The target is a small secreted protein from Methylocucumis oryzae.

Target sequence: MTMKSLFAFLTLLFSINFAYAVGEPMNENFTDLINAATQSVELGKQGNSEGFLTSVDAALDVVKEQKMKGDSPKLQRVSTKLKNAKKLGKEGKLSEATVAVEEALAVIK

Starting nanobody, numbered sequentially along the chain: QVQLVESGGGSVQAGGSLRLSCAASGSTFSVYSIGWYRQAPGKQRELVAAISSNGRTKYADFVKGRFTISRDNAKNTVYLQMNSLKPEDTAVYYCKASLGPIDLDGLLFSYWGQGTQVTVSS

The two are predicted to dock like this:
Amino acid sequence: MTMKSLFAFLTLLFSINFAYAVGEPMNENFTDLINAATQSVELGKQGNSEGFLTSVDAALDVVKEQKMKGDSPKLQRVSTKLKNAKKLGKEGKLSEATVAVEEALAVIK
Amino acid sequence: QVQLVESGGGSVQAGGSLRLSCAASGSTFSVYSIGWYRQAPGKQRELVAAISSNGRTKYADFVKGRFTISRDNAKNTVYLQMNSLKPEDTAVYYCKASLGPIDLDGLLFSYWGQGTQVTVSS
């Protein structure tokens, strides 16, 4: 991806944990999870409530698929935090919902 | 990464039908929202239809009732059934996959196919 610099340049930080680049099939699924949650955070920071909720649902769908391959305490914690984020977003508490997604991202690392 | 390949385009008489396919490669296709866009020469790309990971659908007003979007997650494929085609439907049709809203530009994690030509003659 060419650095478009978004040219307002300034609003988008990509943070990828390269420790997950090597890996098991679960690392590929974690990539989609991280990407969906990251997109949720960015949309939440932009005040886009509908976009935030759409991306949180994508993240929850990834967790659901990963649980079908083998559940874990880590996946349970991520799921709980994302479900809370969805609830908060539906209640119009977008800033708090966004923080809840950031907390879910921290659990994944 | 999701890679998308469209197929099913071609030439057809007005009033005819075509079925477009968007085949994806990737281990988690089922979690993506998928949309069909079209672009006629000299026009901006426009949303035609979208389907969420949960199967909810959305159609542009101009195609509602004539086109049907569906998905088969077991085959990693989304379809656009296009009936009652009109010359103004002539365009390149693109498939888009997204982990966010399908109709929002500038998303970090969205992917486009190469397009398939649809030509409708009078």

Every structure and effect described here was computed by a predictive model, not measured.

The first step combined S53D in the binder's CDR2 with F109Y in CDR3. Judged against the starting design, the variant's predicted hold on the target was looser. Ser53 had hydrogen-bonded to the target's Asp61, while Phe109 had rested against the target's Asn35, Thr38 and Gln39, with a backbone hydrogen bond to Gln39. The variant could not be placed reliably. Repulsion between two neighboring aspartates is a plausible cause, though the added tyrosine hydroxyl may also have mattered. The starting design stayed the running best.

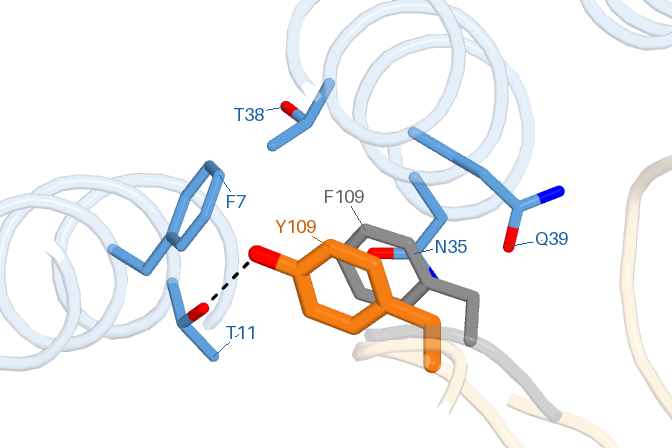
F109Y near the target's Asn35, Thr38 and Gln39, with the old side chain in gray, the new one in orange and target residues in blue. The close-ups each come from a single predicted structure, whose polar contacts are dashed; the text counts only contacts that most of the models share.

Next came S30R in CDR1 and L108F in CDR3. Modeling suggested that, with these swaps, the binder gained affinity. Ser30's hydrogen bond to the target's Glu65 gave way to an arginine lying against that residue. Leu108 had made a backbone hydrogen bond to the target's Gln39, whereas Phe108 spread across Gln39, Thr54 and Ser55.

The whole binder shifted, too. Its Tyr32 settled against the target's Asp32, Leu99 moved its backbone hydrogen bond from the target's Ser55 to Gln39, and Ser53 and Pro101 let go of the target's Asp61 and Gly51, respectively. A positive charge beside a glutamate and a broad ring on a helical surface both make chemical sense, but neither was tested alone. Both swaps were carried forward.

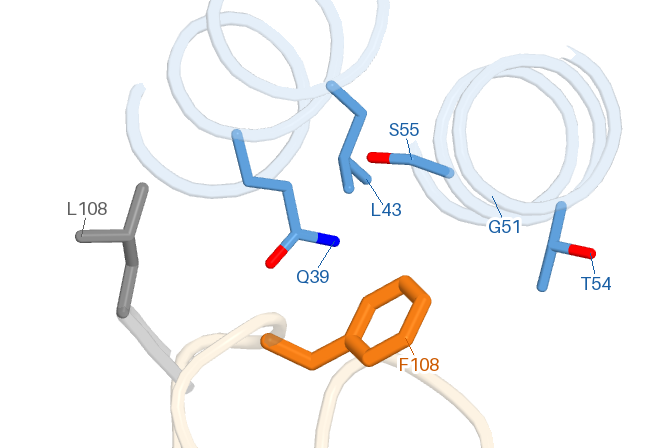
L108F among the target's Gln39, Leu43, Thr54 and Ser55, with the old binder laid onto the new pose.

With Y32H applied in CDR1, predicted binding was reduced. The binder's Tyr32 had both hydrogen-bonded to and leaned on the target's Asp32, which histidine only grazed. The shorter side chain probably lacked the reach that let tyrosine bring its hydroxyl to the acid. Tyr32 stayed.

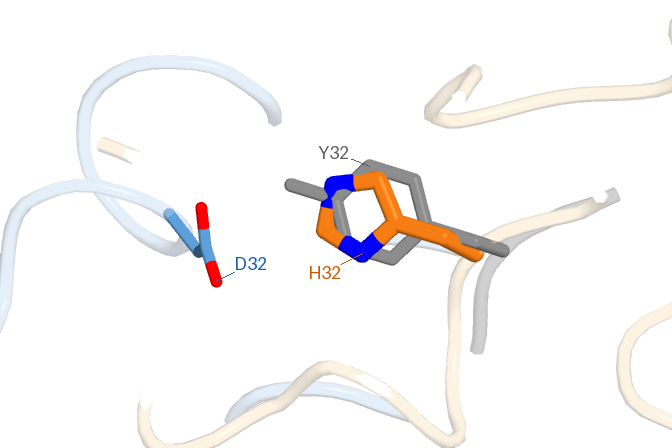
Y32H beside the target's Asp32.

In comparison to the running best, the binder carrying T28S in CDR1 showed a loss of computed affinity. Thr28 had hydrogen-bonded to the target's Asp32, while Ser28 lay against the target's Glu65 instead. Serine keeps the hydroxyl, so threonine's extra methyl group may have helped to orient the residue for that bond. The swap was dropped.

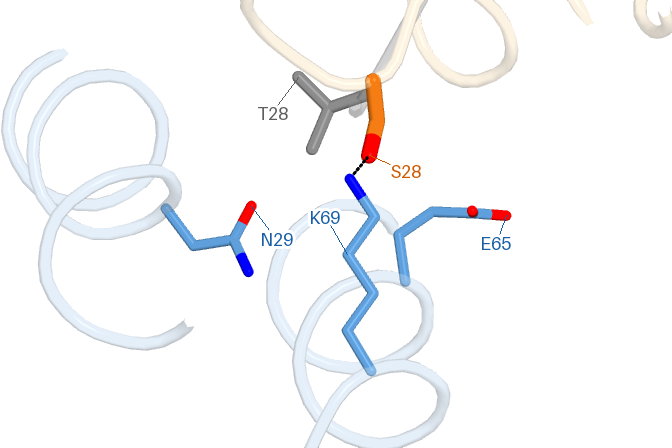
T28S with the target's Asn29, Glu65 and Lys69, the old binder superimposed on the new pose.

The following step tried L99Q in CDR3. Against the running best, its modeled grip was far looser. Leu99 had nestled against the target's Asn35 and Ala36 and made a backbone hydrogen bond to Gln39. The glutamine variant gave no trustworthy arrangement to inspect, but a polar amide is likely a poor substitute for a hydrocarbon next to the methyl group of Ala36. Leucine was retained.

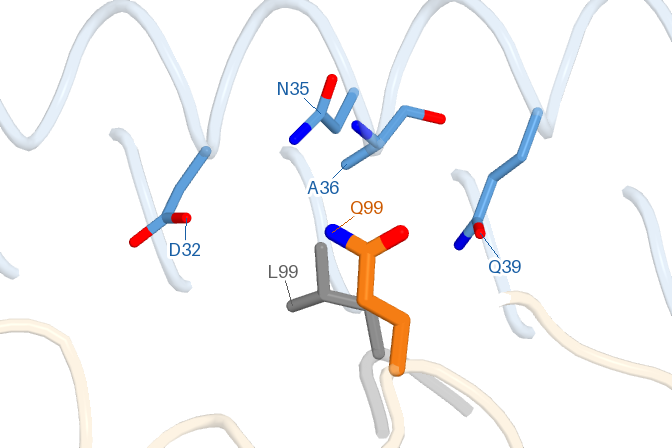
L99Q laid onto the earlier pose, near the target's Asp32, Asn35, Ala36 and Gln39.

Upon S27I in CDR1, the model indicated that the binder gained affinity. Ser27 had been just within reach of the target's Glu28, Asn29 and Lys69, and Ile27 only brushed the target's Asp32, so its own contacts explain little. Next door, however, the binder's Thr28 picked up contact with the target's Glu65. Isoleucine branches close to the backbone and may have steadied the loop in a useful shape. S27I joined the running best.

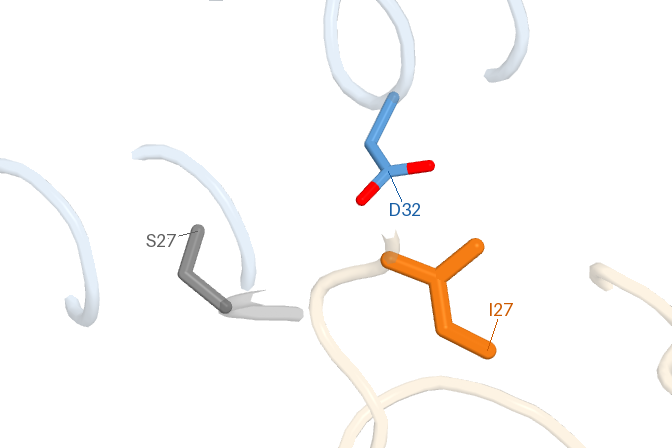
S27I and the target's Asp32, with the old binder laid onto the new pose.

With L107A applied in CDR3, binding was predicted to fall sharply. Leu107 had made only glancing contact with the target's Gln39, Leu43 and Asn48, and alanine kept just a faint touch on Gln39. Such light contacts do not account for so large an effect. Perhaps the leucine also supported the loop or sheltered the edge of the interface. It stayed in place.

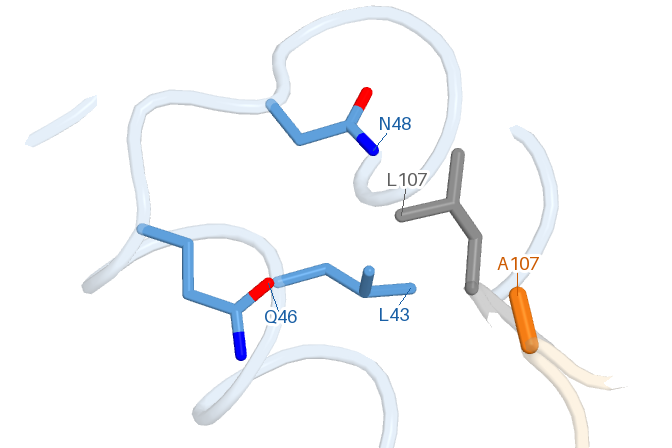
L107A near the target's Leu43, Gln46 and Asn48.

The next step bundled T28L and V31N in CDR1 with F108E in CDR3. Compared with the running best, this binder showed a large loss of predicted affinity. Thr28 had held the target's Asp32 through side-chain and backbone hydrogen bonds, Val31 had sat against the target's Asp61 and Val62, and Phe108 had covered the target's Gln39, Leu43 and Thr54. No dependable pose emerged afterward. The swaps removed a hydroxyl and put polar or charged groups at two hydrophobic contacts, any of which could have hurt. None was kept.

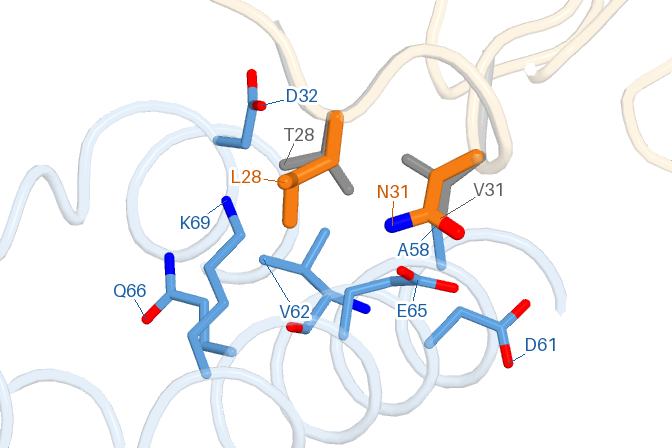
T28L and V31N placed on the earlier pose, with target residues including Asp32, Asp61, Val62 and Glu65.

Judged against the running best, the F109W variant's computed hold was neither firmer nor looser. Like phenylalanine, tryptophan at this CDR3 position lay against the target's Asn35 and made a backbone hydrogen bond to Gln39. There seemed to be room for the larger ring but little for it to add, and the running best kept Phe109.

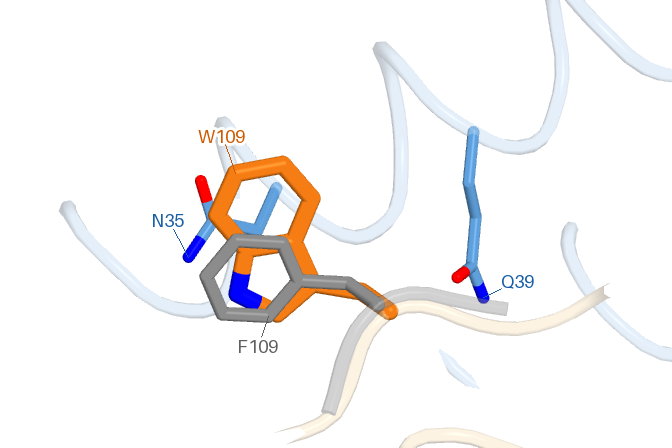
F109W beside the target's Asn35 and Gln39.

Modeling suggested that, upon V31A in CDR1, the binder lost affinity. Val31 had pressed against the target's Asp61 and Val62, whereas alanine merely skimmed those residues and Ala58. Elsewhere, Thr28 gained contact with the target's Val62 and Phe109 with its Gln39, while Phe108 lost the target's Leu43. In this setting, the adjustments apparently did not repay the loss of valine's packing, and the swap was set aside.

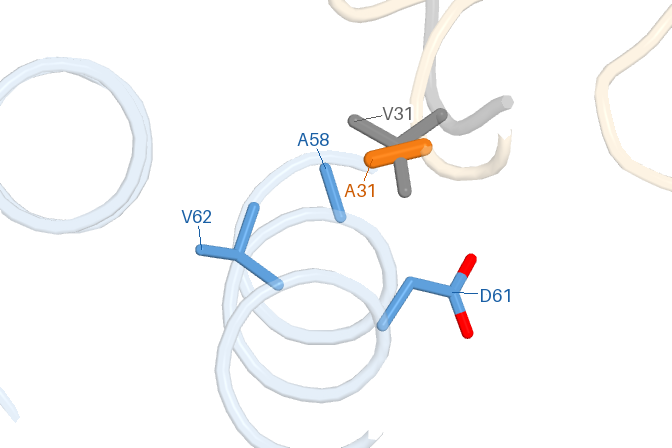
V31A facing the target's Ala58, Asp61 and Val62.

With L99W and Y111F applied together in CDR3, expected binding was greatly reduced. Leu99 had fitted against the target's Asn35 and Ala36, while Tyr111 had hardly reached the target's Thr31 and Asn35. The model could not settle on a placement for the variant. Crowding by tryptophan seems the likelier cause and, alongside L99Q, would suggest a site sensitive to both size and polarity, although Y111F cannot be excluded. Both swaps were discarded.

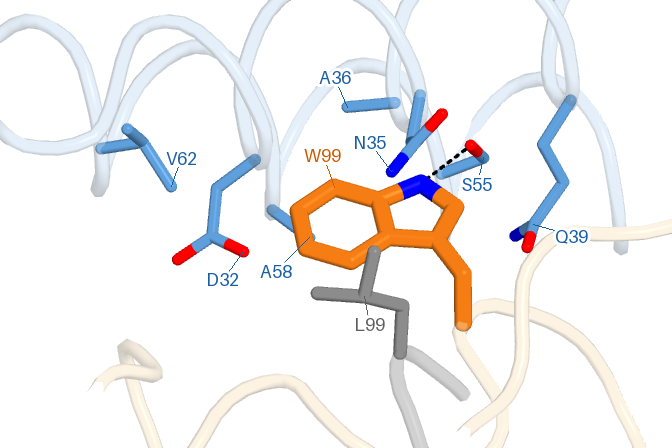
L99W among target residues including Asn35, Ala36, Gln39 and Ala58.

Another CDR3 pair followed, D105P and F108I. Relative to the running best, it showed a loss of modeled affinity. Asp105 had no consistent partner, and Pro105 only grazed the target's Leu43. Ile108 left the ring's contacts with the target's Leu43 and Thr54 behind, making a backbone hydrogen bond to Gln39 and touching Glu42. The binder's Leu107 and Phe109 drew closer to that same Gln39, and Phe109 also met the target's Thr38. Losing the ring or stiffening the loop with proline could have outweighed these additions. Neither swap was carried forward.

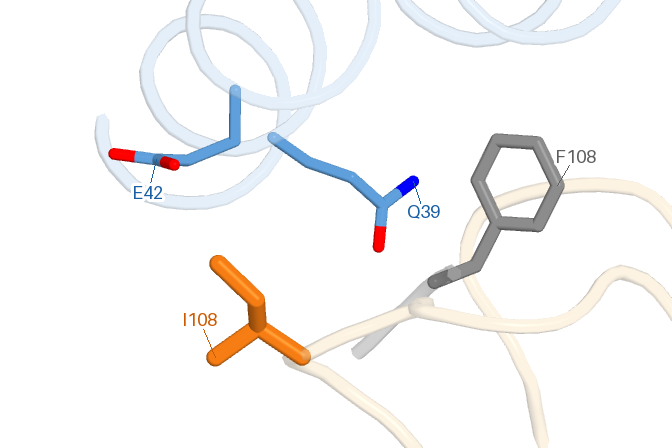
F108I with the target's Gln39 and Glu42, the old binder overlaid on the new pose.

Back in CDR1, I27H was paired with T28A. The predicted hold was looser than that of the running best. Where Ile27 had brushed the target's Asp32, His27 rested on the target's Asn29. Ala28 touched Asp32 and kept the backbone hydrogen bond to it, but lost threonine's side-chain bond and its contact with the target's Glu65. That fits a role for the Thr28 hydroxyl, though the histidine may share the blame. The running best was unchanged.

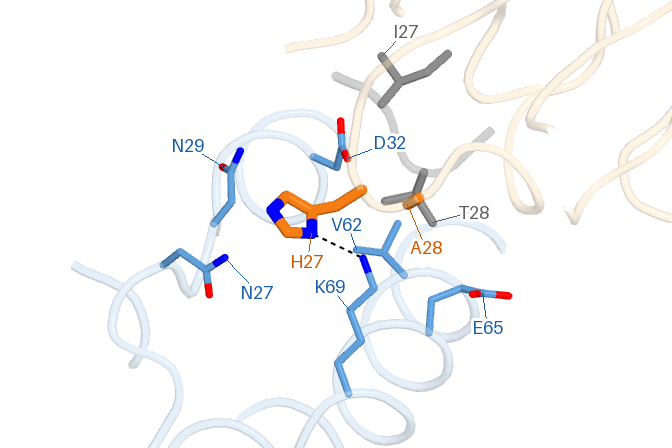
I27H and T28A near target residues including Asn29, Asp32 and Glu65.

One step then combined V31A in CDR1 with P101A and F109W in CDR3. According to the model, the binder gained affinity. Ala31 again traded valine's packing for a light touch on the target's Ala58, Asp61 and Val62. Ala101, like proline, scarcely met the target's Thr54, and Trp109 preserved the contacts with the target's Asn35 and Gln39. The additions lay elsewhere, as Thr28 reached the target's Val62 and Leu99 its Ala58.

On their own, V31A had been unfavorable and F109W neutral. Removing the proline may have let CDR3 relax into a fit that suited the other swaps, but P101A was never tried alone, so the credit belongs to the combination. All three entered the running best.

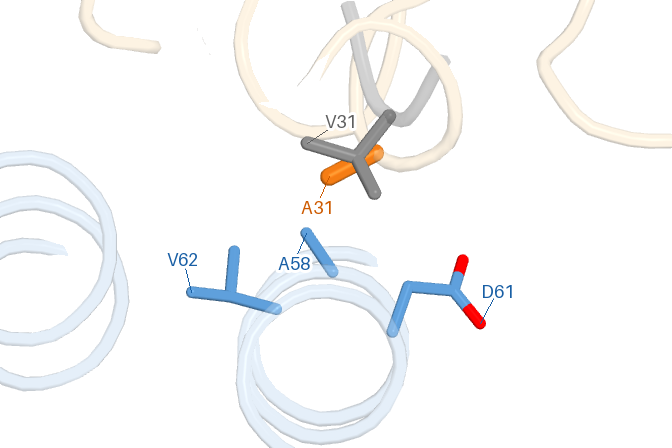
V31A with the target's Ala58, Asp61 and Val62.

With R30Y and A31L applied in CDR1, computed binding dropped steeply. Arg30 had formed a salt bridge with the target's Glu65, despite the like charge of nearby Lys64, and Ala31 had sat lightly over the target's Ala58, Asp61 and Val62. The variant's position was too uncertain to read contacts from. Tyrosine cannot make that salt bridge, and leucine may have been too bulky so near the helix. Both swaps were rejected.

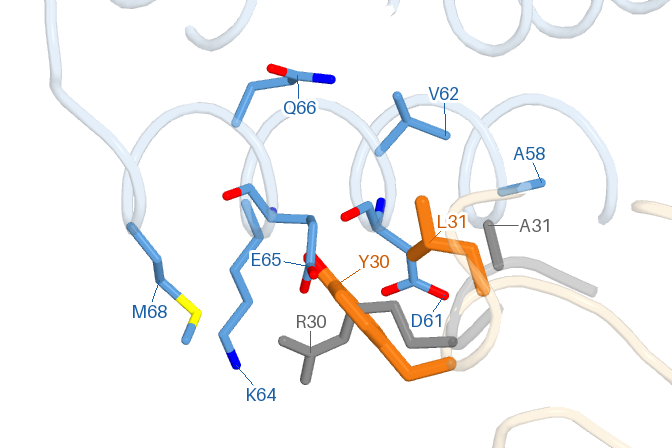
R30Y and A31L laid onto the earlier pose, with target residues including Asp61, Val62, Lys64 and Glu65.

In comparison to the running best, the binder carrying I27R showed a large loss of predicted affinity. Ile27 had made only marginal contact with the target's Asp32, yet with arginine there the model found no convincing complex. A nearby acid was evidently not enough to make a positive charge welcome, possibly because this position mainly shapes CDR1. Isoleucine stayed.

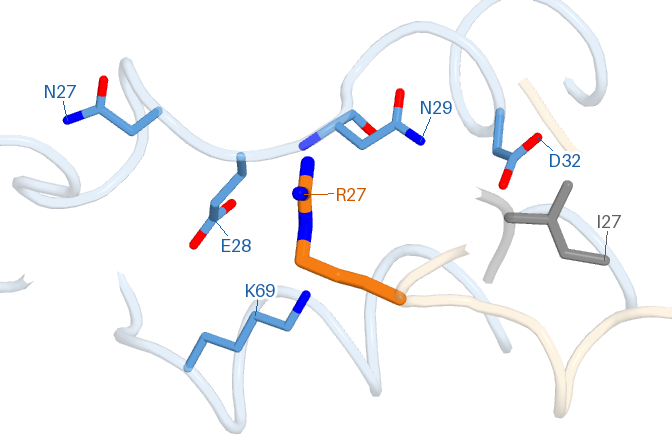
I27R placed on the earlier pose, near the target's Glu28, Asn29, Asp32 and Lys69.

Set against the running best, the F108P variant's modeled hold was far looser. Phe108 had lain across the target's Leu43, Thr54 and Ser55, while proline only skimmed Gln39 and Glu42. The binder's Trp109 lost its backbone hydrogen bond to the target's Gln39, though it gained a hydrogen bond to Asn35 and contact with Thr38, and the binder's Leu107 moved against Gln39. Proline probably cost both the ring's packing surface and the local backbone geometry of CDR3. It was not kept.

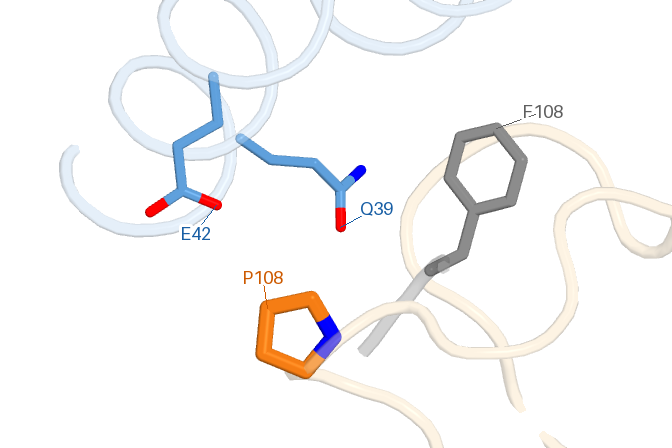
F108P beside the target's Gln39 and Glu42, with the old binder laid onto the new pose.

Modeling suggested that, upon I27L in CDR1, the binder lost affinity. Leucine brushed the target's Asp32 just as isoleucine had, and the binder's Phe108 even added contact with the target's Gln39, so the contacts do not explain the result. The two side chains differ in where they branch, which again hints at an effect on loop shape. Ile27 was retained.

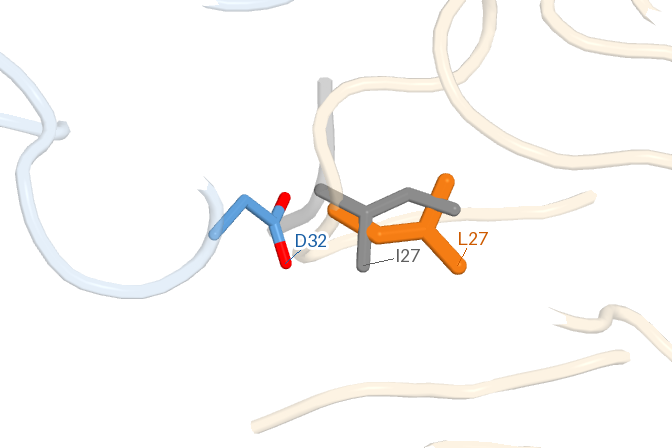
I27L next to the target's Asp32.

The best design overall carried S27I, S30R, V31A, P101A, L108F and F109W. It was predicted to bind far better than the starting nanobody, with a confidently modeled interface.

Final sequence: QVQLVESGGGSVQAGGSLRLSCAASGITFRAYSIGWYRQAPGKQRELVAAISSNGRTKYADFVKGRFTISRDNAKNTVYLQMNSLKPEDTAVYYCKASLGAIDLDGLFWSYWGQGTQVTVSS

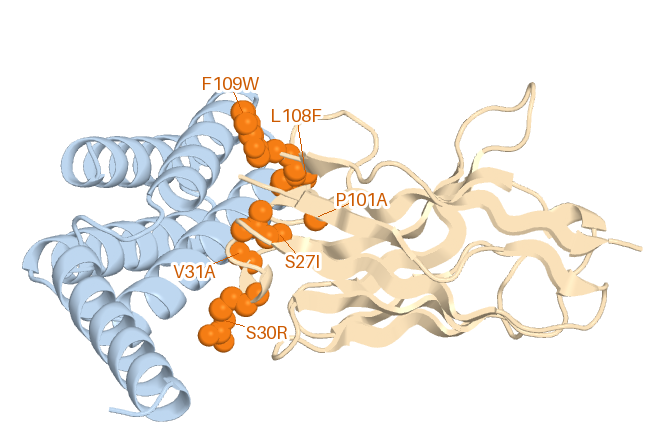
The whole final complex, with the target in pale blue, the binder in pale orange and the side chains that differ from the start as orange spheres.

For this target, the predictions favor a binder that meets the acidic side of the helical surface with hydrogen bond donors and a well-placed positive charge. In CDR1, that means Thr28 and Tyr32 bonding to the target's Asp32, where even serine and histidine were poorer substitutes. Arg30 pairs with the target's Glu65, although its benefit was seen only alongside L108F. Isoleucine was preferred at binder position 27 despite hardly touching the target, and position 31 appears to suit a small nonpolar residue, with the choice of valine or alanine depending on CDR3.

In CDR3, the predictions favor hydrophobic packing around backbone hydrogen bonds from positions 99 and 109 to the target's Gln39. Leu99 fits against the target's Asn35, Ala36 and Ala58, Leu107 against its Leu43, and the Phe108 ring across its Leu43, Thr54 and Ser55. Either phenylalanine or tryptophan serves at 109, against the target's Asn35.

The predictions argue most clearly against arginine at binder position 27, glutamine at 99, alanine at 107 and proline at 108. More tentatively, because these came in combined swaps, they disfavor an acid facing the target's Asp61 and extra bulk at binder positions 31 and 99. They also favor judging swaps in context, since one that weakened modeled binding alone became part of the best combination.